# Designing a nanobody against an OBG-type G domain-containing protein

The target was an OBG-type G domain-containing protein from the Microgenomates group.

Target sequence: MPHVEKTEILIHCIDAAAENPKKIYETVRNEFKQFNPLLLNKLEIILITKTDLVSEKKLKEIIPILKKIKKEVLTYSLYNQESIAVLKQKIKDSLKAKA

Starting nanobody sequence: QVQLQESGGGLVQAGGSLRLSCAASERDDDIDYMGWFRQAPGREREFLAQINIRTGSTYYAESVKDRTTISRDNAKNTVYLEMNNLNADDTGIYFCAASLVWTPGDKRIYQYWGQGTQVTVSS

A model of the two together, with the target as the first chain:
Amino acid sequence: MPHVEKTEILIHCIDAAAENPKKIYETVRNEFKQFNPLLLNKLEIILITKTDLVSEKKLKEIIPILKKIKKEVLTYSLYNQESIAVLKQKIKDSLKAKA
Amino acid sequence: QVQLQESGGGLVQAGGSLRLSCAASERDDDIDYMGWFRQAPGREREFLAQINIRTGSTYYAESVKDRTTISRDNAKNTVYLEMNNLNADDTGIYFCAASLVWTPGDKRIYQYWGQGTQVTVSS
């Protein structure tokens, strides 16, 4: 994981189909802590991926769970070019705020 | 529980403008975005515009961005939609929606919806 140590923003991807998304989030955060606790100080974005592959009901279930973590939450789908452009712009804006 | 109420619909002449309001019944700390959709008869709801109610940042569907403005009045928990140069294709039910996360075109991600207000454009 040496490339992660050089980044300014941590993007935490969680599949929209996840049954226990909060537990998945916490597991990855614990792995970062054990690997290099400085990763926990970086700006973090939760990216809900593959949103095109799940039902509307599943989306309405997973989003509020992840929003309560109090990190920036974005959605992403490979078949939605607007979500790609928004992710790029959000990263750019977040890097400017840190400068 | 947040409830959204649209107003300002009705009959408009072609070439005219619409100005819609959406009032939220209460503030919800988890809601960051409000937006507008519309639905013509027999068609799916179409995204028009979204605003981040915290920052004021806006996003518009490409098809309407040259004639559409979304704005907010946070003191009244209200967002507005203005659209100019209307034509018959703009006839439909206009819906307000609210989302916890940024998602301009994906109606499935909006958590709250109003009942809609009819806009009819006559020639």

Every structure and every verdict on binding that follows came from computation rather than from experiment.

## 1. Ser57 to Glu

Our first design changed Ser57 to Glu in the nanobody's CDR2, numbering straight along the chain, and its predicted binding was essentially unchanged. The substitution replaced a small hydroxyl side chain with a longer, negatively charged one. Neither version could be placed on the target with confidence, so we had no reliable contacts to compare. The starting sequence stayed on as the current lead.

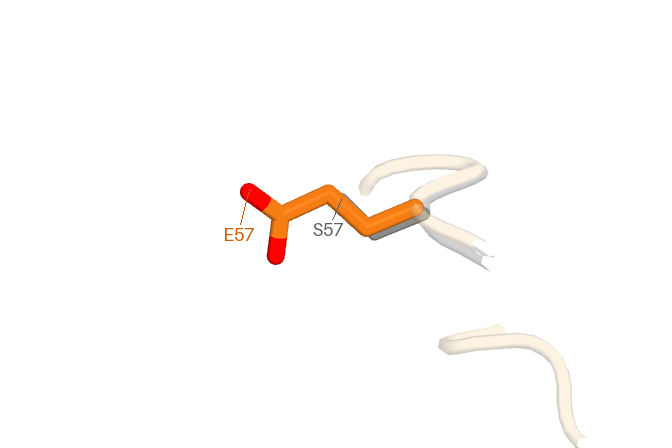
Ser57 to Glu, with the old side chain in gray and the new one in orange; target residues are blue in these close-ups, though none is near enough to be drawn here. Here and below, any dashes link polar atoms that lie close in one sampled model; the text goes by what most predictions agree on, which may be fewer bonds.

## 2. Arg108 to Asp

What happened with Arg108 to Asp, in CDR3, was that predicted binding went down. This reversed a charge and also shortened the side chain considerably. With the binding position uncertain both before and after, we could not tell which change mattered, and Arg108 stayed.

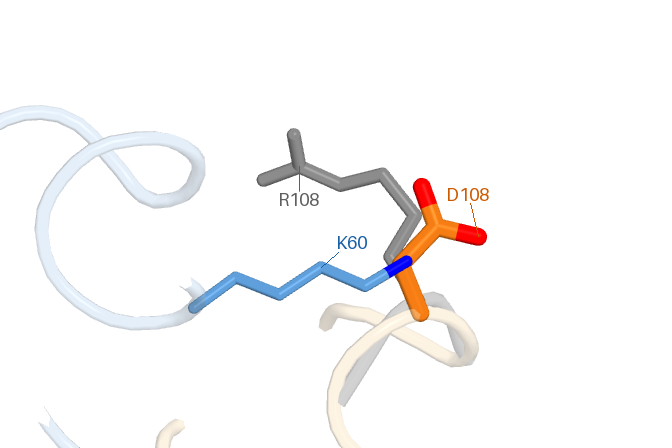
Arg108 to Asp, with the old binder laid onto the new pose and the target's Lys60 drawn.

## 3. Tyr59 to Arg and Val101 to Phe

Tyr59 to Arg in CDR2, together with Val101 to Phe in CDR3, left the predicted hold on the target looser than the current lead's. One substitution traded an aromatic ring for a positive charge, and the other put a large ring where a compact side chain had been. Either could have been responsible, and there was no dependable structure to consult. Both were dropped.

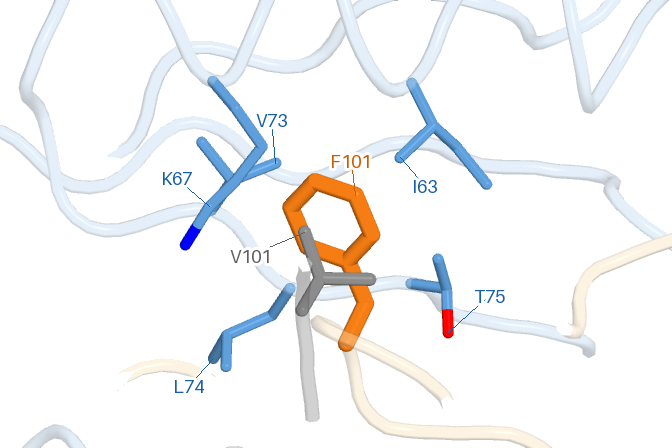
Val101 to Phe, shown with the target's Ile63, Lys67, Val73, Leu74 and Thr75.

## 4. Thr103 to Asp and Asp106 to Thr

For the design combining Thr103 to Asp and Asp106 to Thr, the predicted strength of binding held about steady. Notice that this pair simply moved a negative charge along CDR3, leaving the loop's composition the same. The complex remained poorly defined, so we could not say whether each change was harmless or the two canceled out. Neither was carried forward.

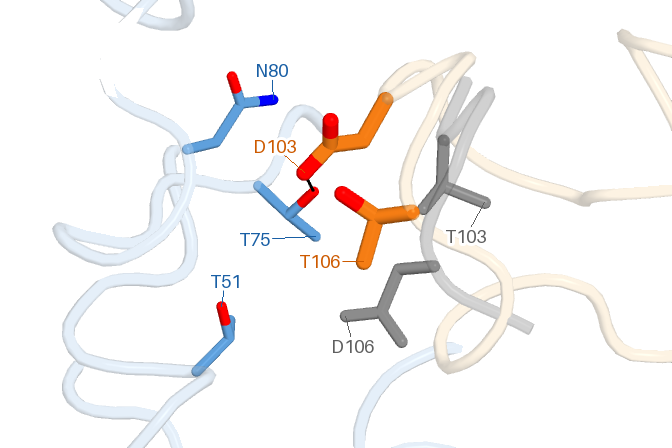
Thr103 to Asp and Asp106 to Thr, shown with the target's Thr51, Thr75 and Asn80.

## 5. Val101 to Leu and Trp102 to Tyr

The model said that Val101 to Leu with Trp102 to Tyr weakened the interface. On paper, these neighboring CDR3 substitutions were both conservative. Still, leucine branches farther from the backbone than valine, and tyrosine offers a smaller, more polar ring than tryptophan. We had no trustworthy contacts and no way to divide the blame, so the current lead stood.

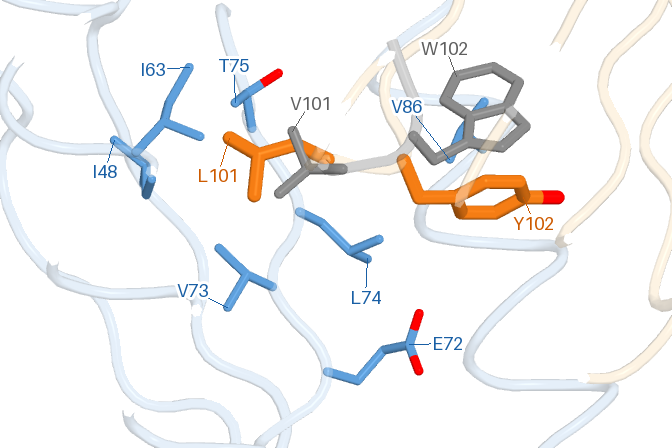
Val101 to Leu and Trp102 to Tyr, shown with the target's Ile48, Ile63, Glu72, Val73, Leu74, Thr75 and Val86.

## 6. Arg108 to Pro

The verdict on Arg108 to Pro was a predicted setback. Proline removes the charge, restricts the backbone and has no amide hydrogen to donate. Once again the placement was too uncertain to interpret. But two very different replacements had now fared worse at this CDR3 position, which suggested that arginine itself offered something useful, and it was kept.

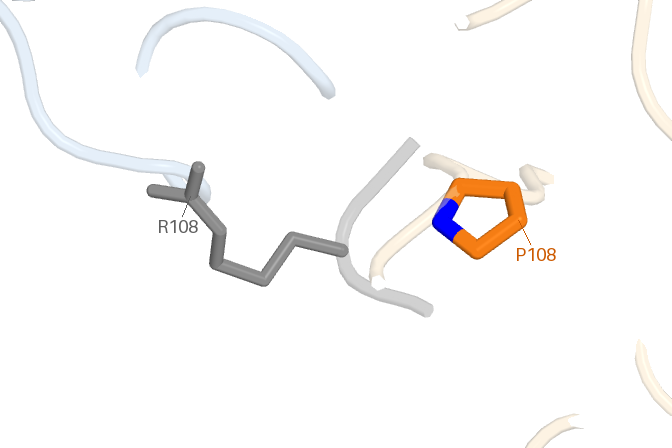
Arg108 to Pro, with the old binder laid onto the new pose and no target residue near enough to be drawn.

## 7. Asp32 to Ile

With Asp32 to Ile, in CDR1, predicted binding was impaired. A small acidic side chain had become a hydrophobic one, unable to form salt bridges or hydrogen bonds. That might have cost a polar interaction, although neither structure was reliable enough to show one. Asp32 stayed.

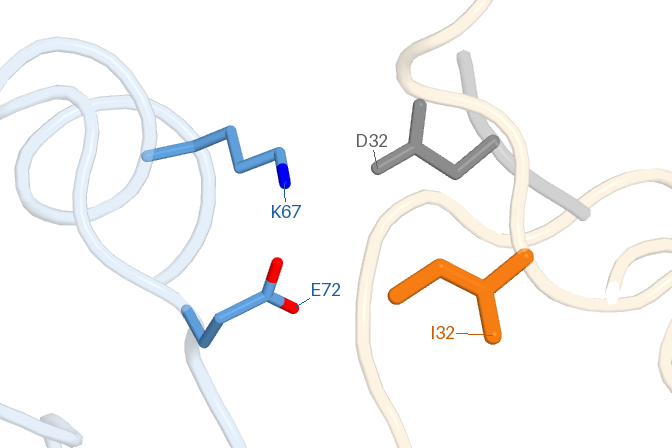
Asp32 to Ile, shown with the target's Lys67 and Glu72.

## 8. Thr103 to Ile

When Thr103 changed to Ile, predicted binding fell. Both residues branch right next to the backbone, but isoleucine has an ethyl group where threonine has its hydroxyl. Since aspartate had been tolerated here as part of a pair, this CDR3 position perhaps preferred something small and polar. No reliable contacts were available to check that, and the substitution was discarded.

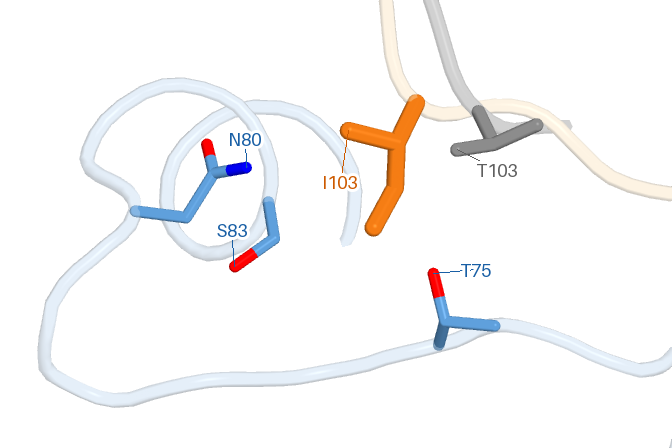
Thr103 to Ile, shown with the target's Thr75, Asn80 and Ser83.

## 9. Leu100 to Ile

Leu100 to Ile loosened the nanobody's predicted grip relative to the current lead. These two residues are isomers, so size and hydrophobicity hardly changed; what moved was the branch point. We could infer that shape mattered at this CDR3 position, though the uncertain placement hid the details. The starting sequence remained the current lead.

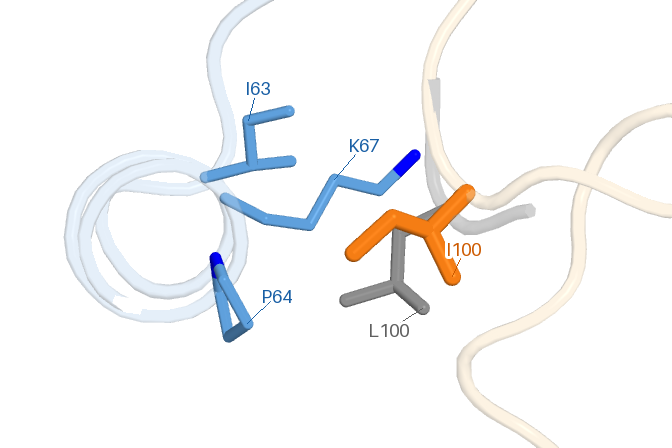
Leu100 to Ile, shown with the target's Ile63, Pro64 and Lys67.

## 10. Val101 to Ile

For the Val101 to Ile design, the predicted strength of binding grew. And now we had a complex defined well enough to read. The nanobody's Ile101 rested against the target's Ile63, on a helix, and Val73, on a strand.

Isoleucine keeps valine's branching and adds one carbon, which plausibly helped CDR3 settle onto that hydrophobic patch in this sequence. We had no dependable view of the valine for comparison. This design became the current lead.

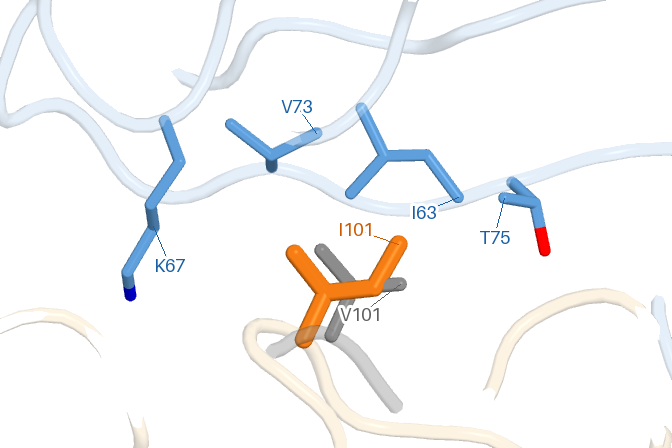
Val101 to Ile, shown with the target's Ile63, Lys67, Val73 and Thr75.

## 11. Tyr33 to Gln and Ile101 to Tyr

According to the model, Tyr33 to Gln combined with Ile101 to Tyr greatly weakened the interface. In the current lead, Tyr33 of CDR1 made a hydrogen bond to the target's Lys90, while Ile101 lay against the target's Ile63 and Val73. After the change, the nanobody could no longer be positioned reliably.

Glutamine may have fallen short of the lysine, or tyrosine may have been too bulky for the hydrophobic patch. This design could not separate those possibilities, and both substitutions were dropped.

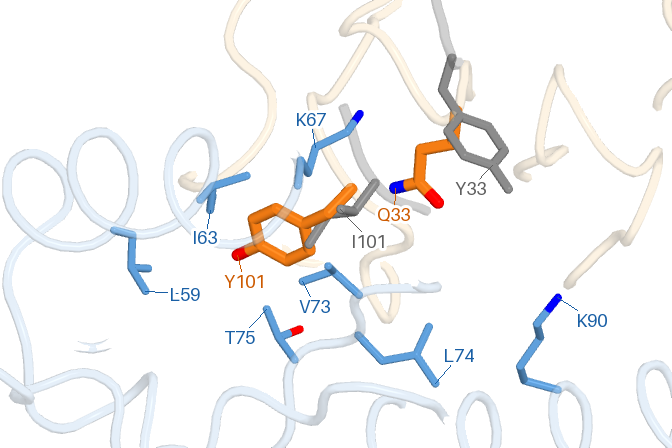
Ile101 to Tyr and Tyr33 to Gln, shown with the target's Leu59, Ile63, Lys67, Val73, Leu74, Thr75 and Lys90.

## 12. Tyr110 to Phe

Tyr110 to Phe amounted to a step backward in predicted binding. Tyr110, in CDR3, had only grazed the target's Lys60, yet removing its hydroxyl left the whole placement uncertain. So slight a contact did not explain the result. The hydroxyl may have supported the loop's own shape, but that was only a guess. Tyr110 stayed.

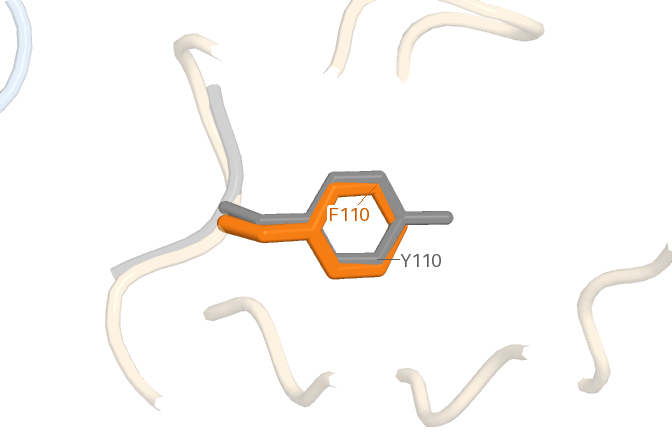
Tyr110 to Phe, with no target residue near enough to be drawn.

## 13. Ser57 to Glu and Pro104 to Leu

With Ser57 to Glu and Pro104 to Leu together, predicted binding improved. Take CDR2 first. Ser57 had made no consistent contact, whereas Glu57 lay against the target's Lys90 and formed a salt bridge with it, though it also came close to the like charge of the target's Asp93. In CDR3, Pro104 had rested on the target's Glu82; Leu104 instead met Ser83 and Val86 on a target helix, giving it a hydrophobic partner in the valine.

Other nanobody residues adjusted too. Tyr59 exchanged a hydrogen bond to the target's Glu82 for contact with its Val86. Ile101 reached the target's Thr75, Trp102 reached its Leu87, and Gln111 lost touch with its Lys60.

Better hydrophobic burial and the new salt bridge were both plausible contributors, and this comparison alone could not apportion the credit. Both substitutions joined Ile101 in the current lead.

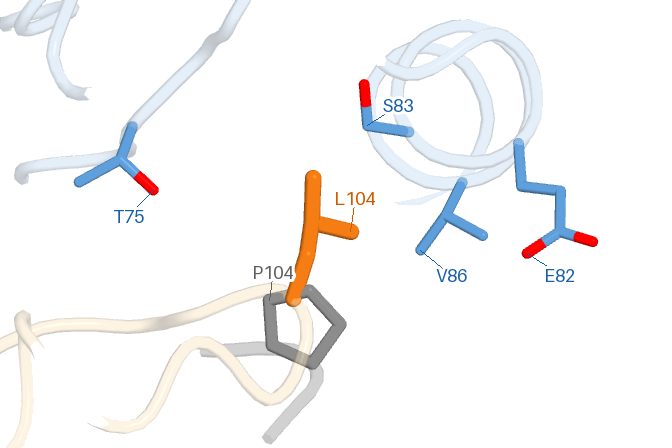
Pro104 to Leu, shown with the target's Thr75, Glu82, Ser83 and Val86.

## 14. Ile101 to Val

What happened with Ile101 to Val, a return to the original residue, was that predicted binding went up. Valine kept the contacts with the target's Ile63 and Val73 and gave up the one with Thr75. Meanwhile, the nanobody's Leu104 gained contact with the target's Tyr76, and its Asp30 lost a salt bridge to the target's Lys68.

So the preference seen in design 10 had reversed. With Glu57 and Leu104 present, the smaller side chain may have let the loop seat more comfortably. The lesson was that the preferred residue could depend on the rest of the sequence. This design became the current lead.

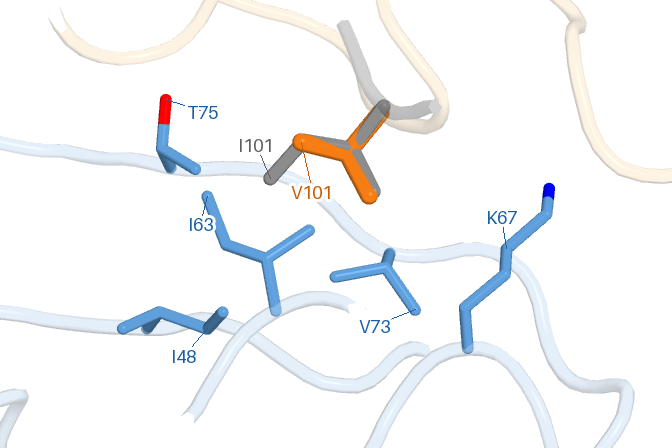
Ile101 to Val, shown with the target's Ile48, Ile63, Lys67, Val73 and Thr75.

## 15. Thr103 to Ile

Thr103 to Ile, this time in the current lead, left the predicted hold far looser. Thr103 had only brushed the target's Thr75, but with isoleucine there the complex lost its well-defined arrangement. That faint contact could not account for so large an effect. As in design 8, the loop seemed to prefer a small polar residue here, perhaps to maintain its shape. Thr103 was retained.

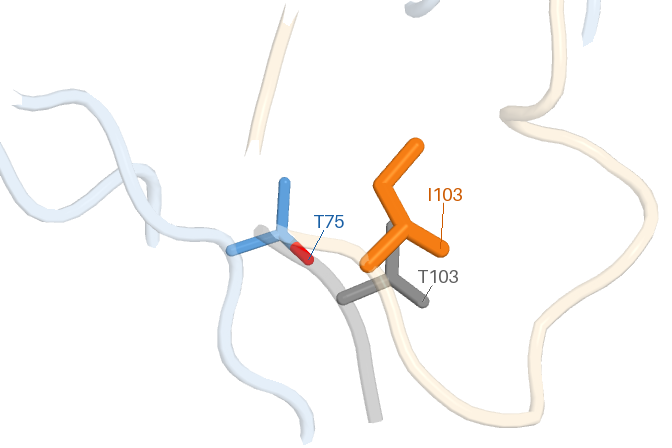
Thr103 to Ile, shown with the target's Thr75.

## 16. Arg108 to Asp

For Arg108 to Asp in the current lead, the predicted strength of binding shrank sharply. This time we could see what the arginine had been doing. It made hydrogen bonds to the backbone of the target's Thr51 and Val54, and lay along the target's Glu56 and Leu59.

Aspartate is much shorter and cannot donate those bonds, and with it no convincing placement emerged. The need for a long hydrogen-bond donor would also fit the earlier losses with aspartate and proline. Arg108 stayed.

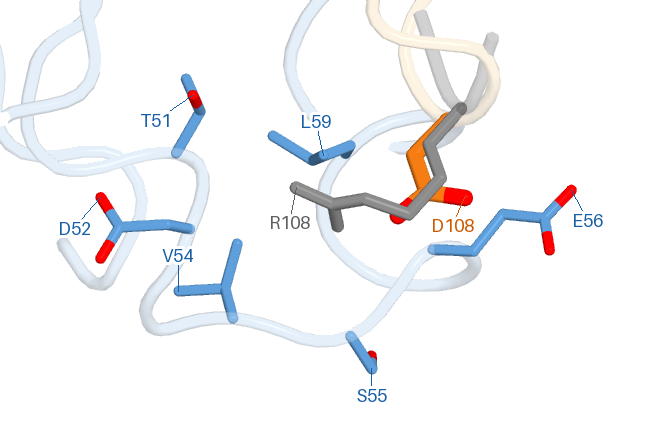
Arg108 to Asp, shown with the target's Thr51, Asp52, Val54, Ser55, Glu56 and Leu59.

## 17. Val101 to Lys

The model indicated that Val101 to Lys severely weakened the interface. Valine had nestled against the target's Ile63 and Val73; with lysine, the binding position became uncertain. Burying a long, charged side chain against hydrophobic residues is costly, and that was the likely trouble. Only valine and isoleucine had done well here, although leucine, phenylalanine and tyrosine had each been tried only alongside another substitution. Val101 was kept.

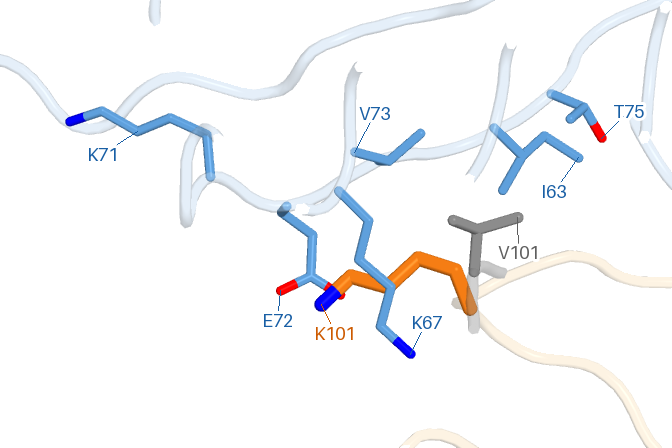
Val101 to Lys, shown with the target's Ile63, Lys67, Lys71, Glu72, Val73 and Thr75.

## 18. Leu100 to Glu

In sum, Leu100 to Glu was a large predicted setback. Leu100 had lain across Ile63, Pro64 and Lys67 of a target helix, with its backbone hydrogen-bonded to that lysine. Glutamate kept the backbone bond, lost the side-chain packing and formed no salt bridge in return. Elsewhere, the nanobody's Thr103 gained a hydrogen bond to the target's Thr75, while its Ile109 lost contact with the target's Thr51.

You might expect an acid to do well beside a lysine. But together with the isoleucine result, this suggested a site that favored both leucine's hydrophobicity and its shape. The current lead stood.

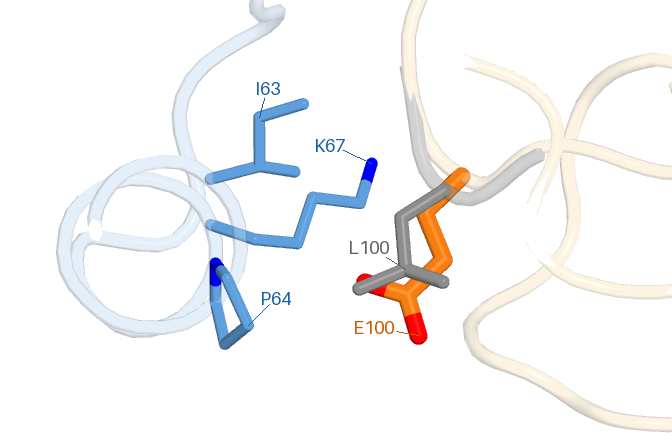
Leu100 to Glu, shown with the target's Ile63, Pro64 and Lys67.

## 19. Asp32 to Gln

With Asp32 to Gln, predicted binding was badly impaired. Asp32 had formed a salt bridge with the target's Lys67, and glutamine replaced it with hydrogen bonds to the target's Lys67 and Glu72. The nanobody's Tyr33 and Thr103 also gained hydrogen bonds, to the target's Glu72 and Thr75 respectively. However, its Arg54 now sat near the like charge of the target's Lys67, and its Leu104 lost contact with the target's Tyr76.

The new hydrogen bonds evidently did not compensate. Since isoleucine had also fared worse here, the negative charge was probably what counted. Asp32 stayed.

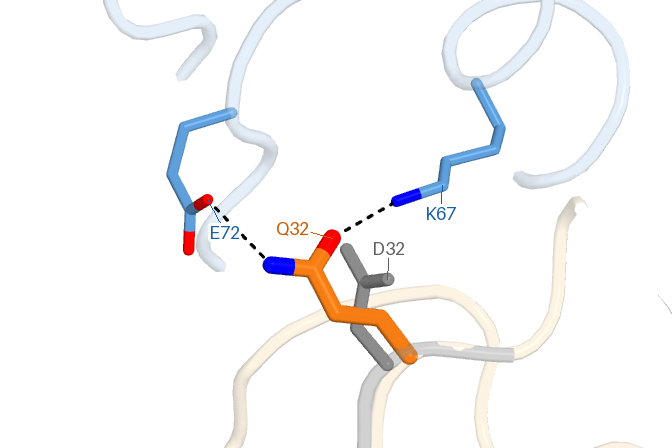
Asp32 to Gln, shown with the target's Lys67 and Glu72.

## The final design

The best design overall was design 14, which had a confidently modelled interface and was predicted to bind far better than the starting nanobody.

Final sequence: QVQLQESGGGLVQAGGSLRLSCAASERDDDIDYMGWFRQAPGREREFLAQINIRTGETYYAESVKDRTTISRDNAKNTVYLEMNNLNADDTGIYFCAASLVWTLGDKRIYQYWGQGTQVTVSS

Because position 101 had returned to valine, only Ser57 to Glu and Pro104 to Leu remained. Glu57 alone had made little difference in design 1, so adding Leu104 appeared to be the decisive step. Whether Leu104 needed Glu57 beside it was never tested.

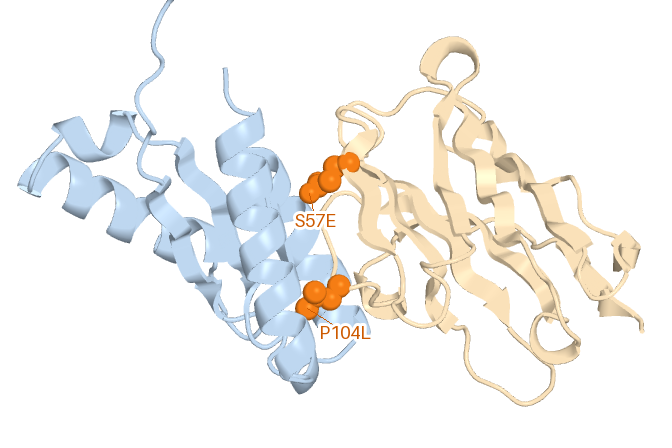
The whole final complex, with the target in pale blue, the binder in pale orange and the side chains that differ from the start as orange spheres.

## What this target wanted from a binder

The predictions favored a CDR3 that laid hydrophobic side chains across the target's strand and neighboring helices. Leu100 covered the target's Ile63, Pro64 and Lys67, and a compact, branched residue at 101 met its Ile63 and Val73. Trp102 paired its backbone with the target's Val73 and Thr75 while contacting its Leu74, Val86, Leu87 and Lys90. Leu104 reached the target's Tyr76, Ser83 and Val86, and Ile109 sat against its Thr51, Leu59, Ile63 and Thr75. The roles of Trp102 and Ile109 rested on modelled contacts, since neither was changed alone.

Around that core, the predictions favored arginine at 108 to bond with the target's backbone, and an acid at 32 to pair with the target's Lys67. In supporting roles, the nanobody's Asp30 paired with the target's Lys70, its Tyr33 and Glu57 engaged the target's Lys90, and its Tyr59 rested on the target's Val86.

They argued against glutamate at binder position 100, lysine and probably bulky rings at 101, neutralizing Asp32 and replacing Arg108. Even mild-looking changes, namely isoleucine at 100 or 103 and phenylalanine at 110, lowered predicted binding. Above all, the predictions favored well-fitted hydrophobic side chains in the center, with complementary charges around them.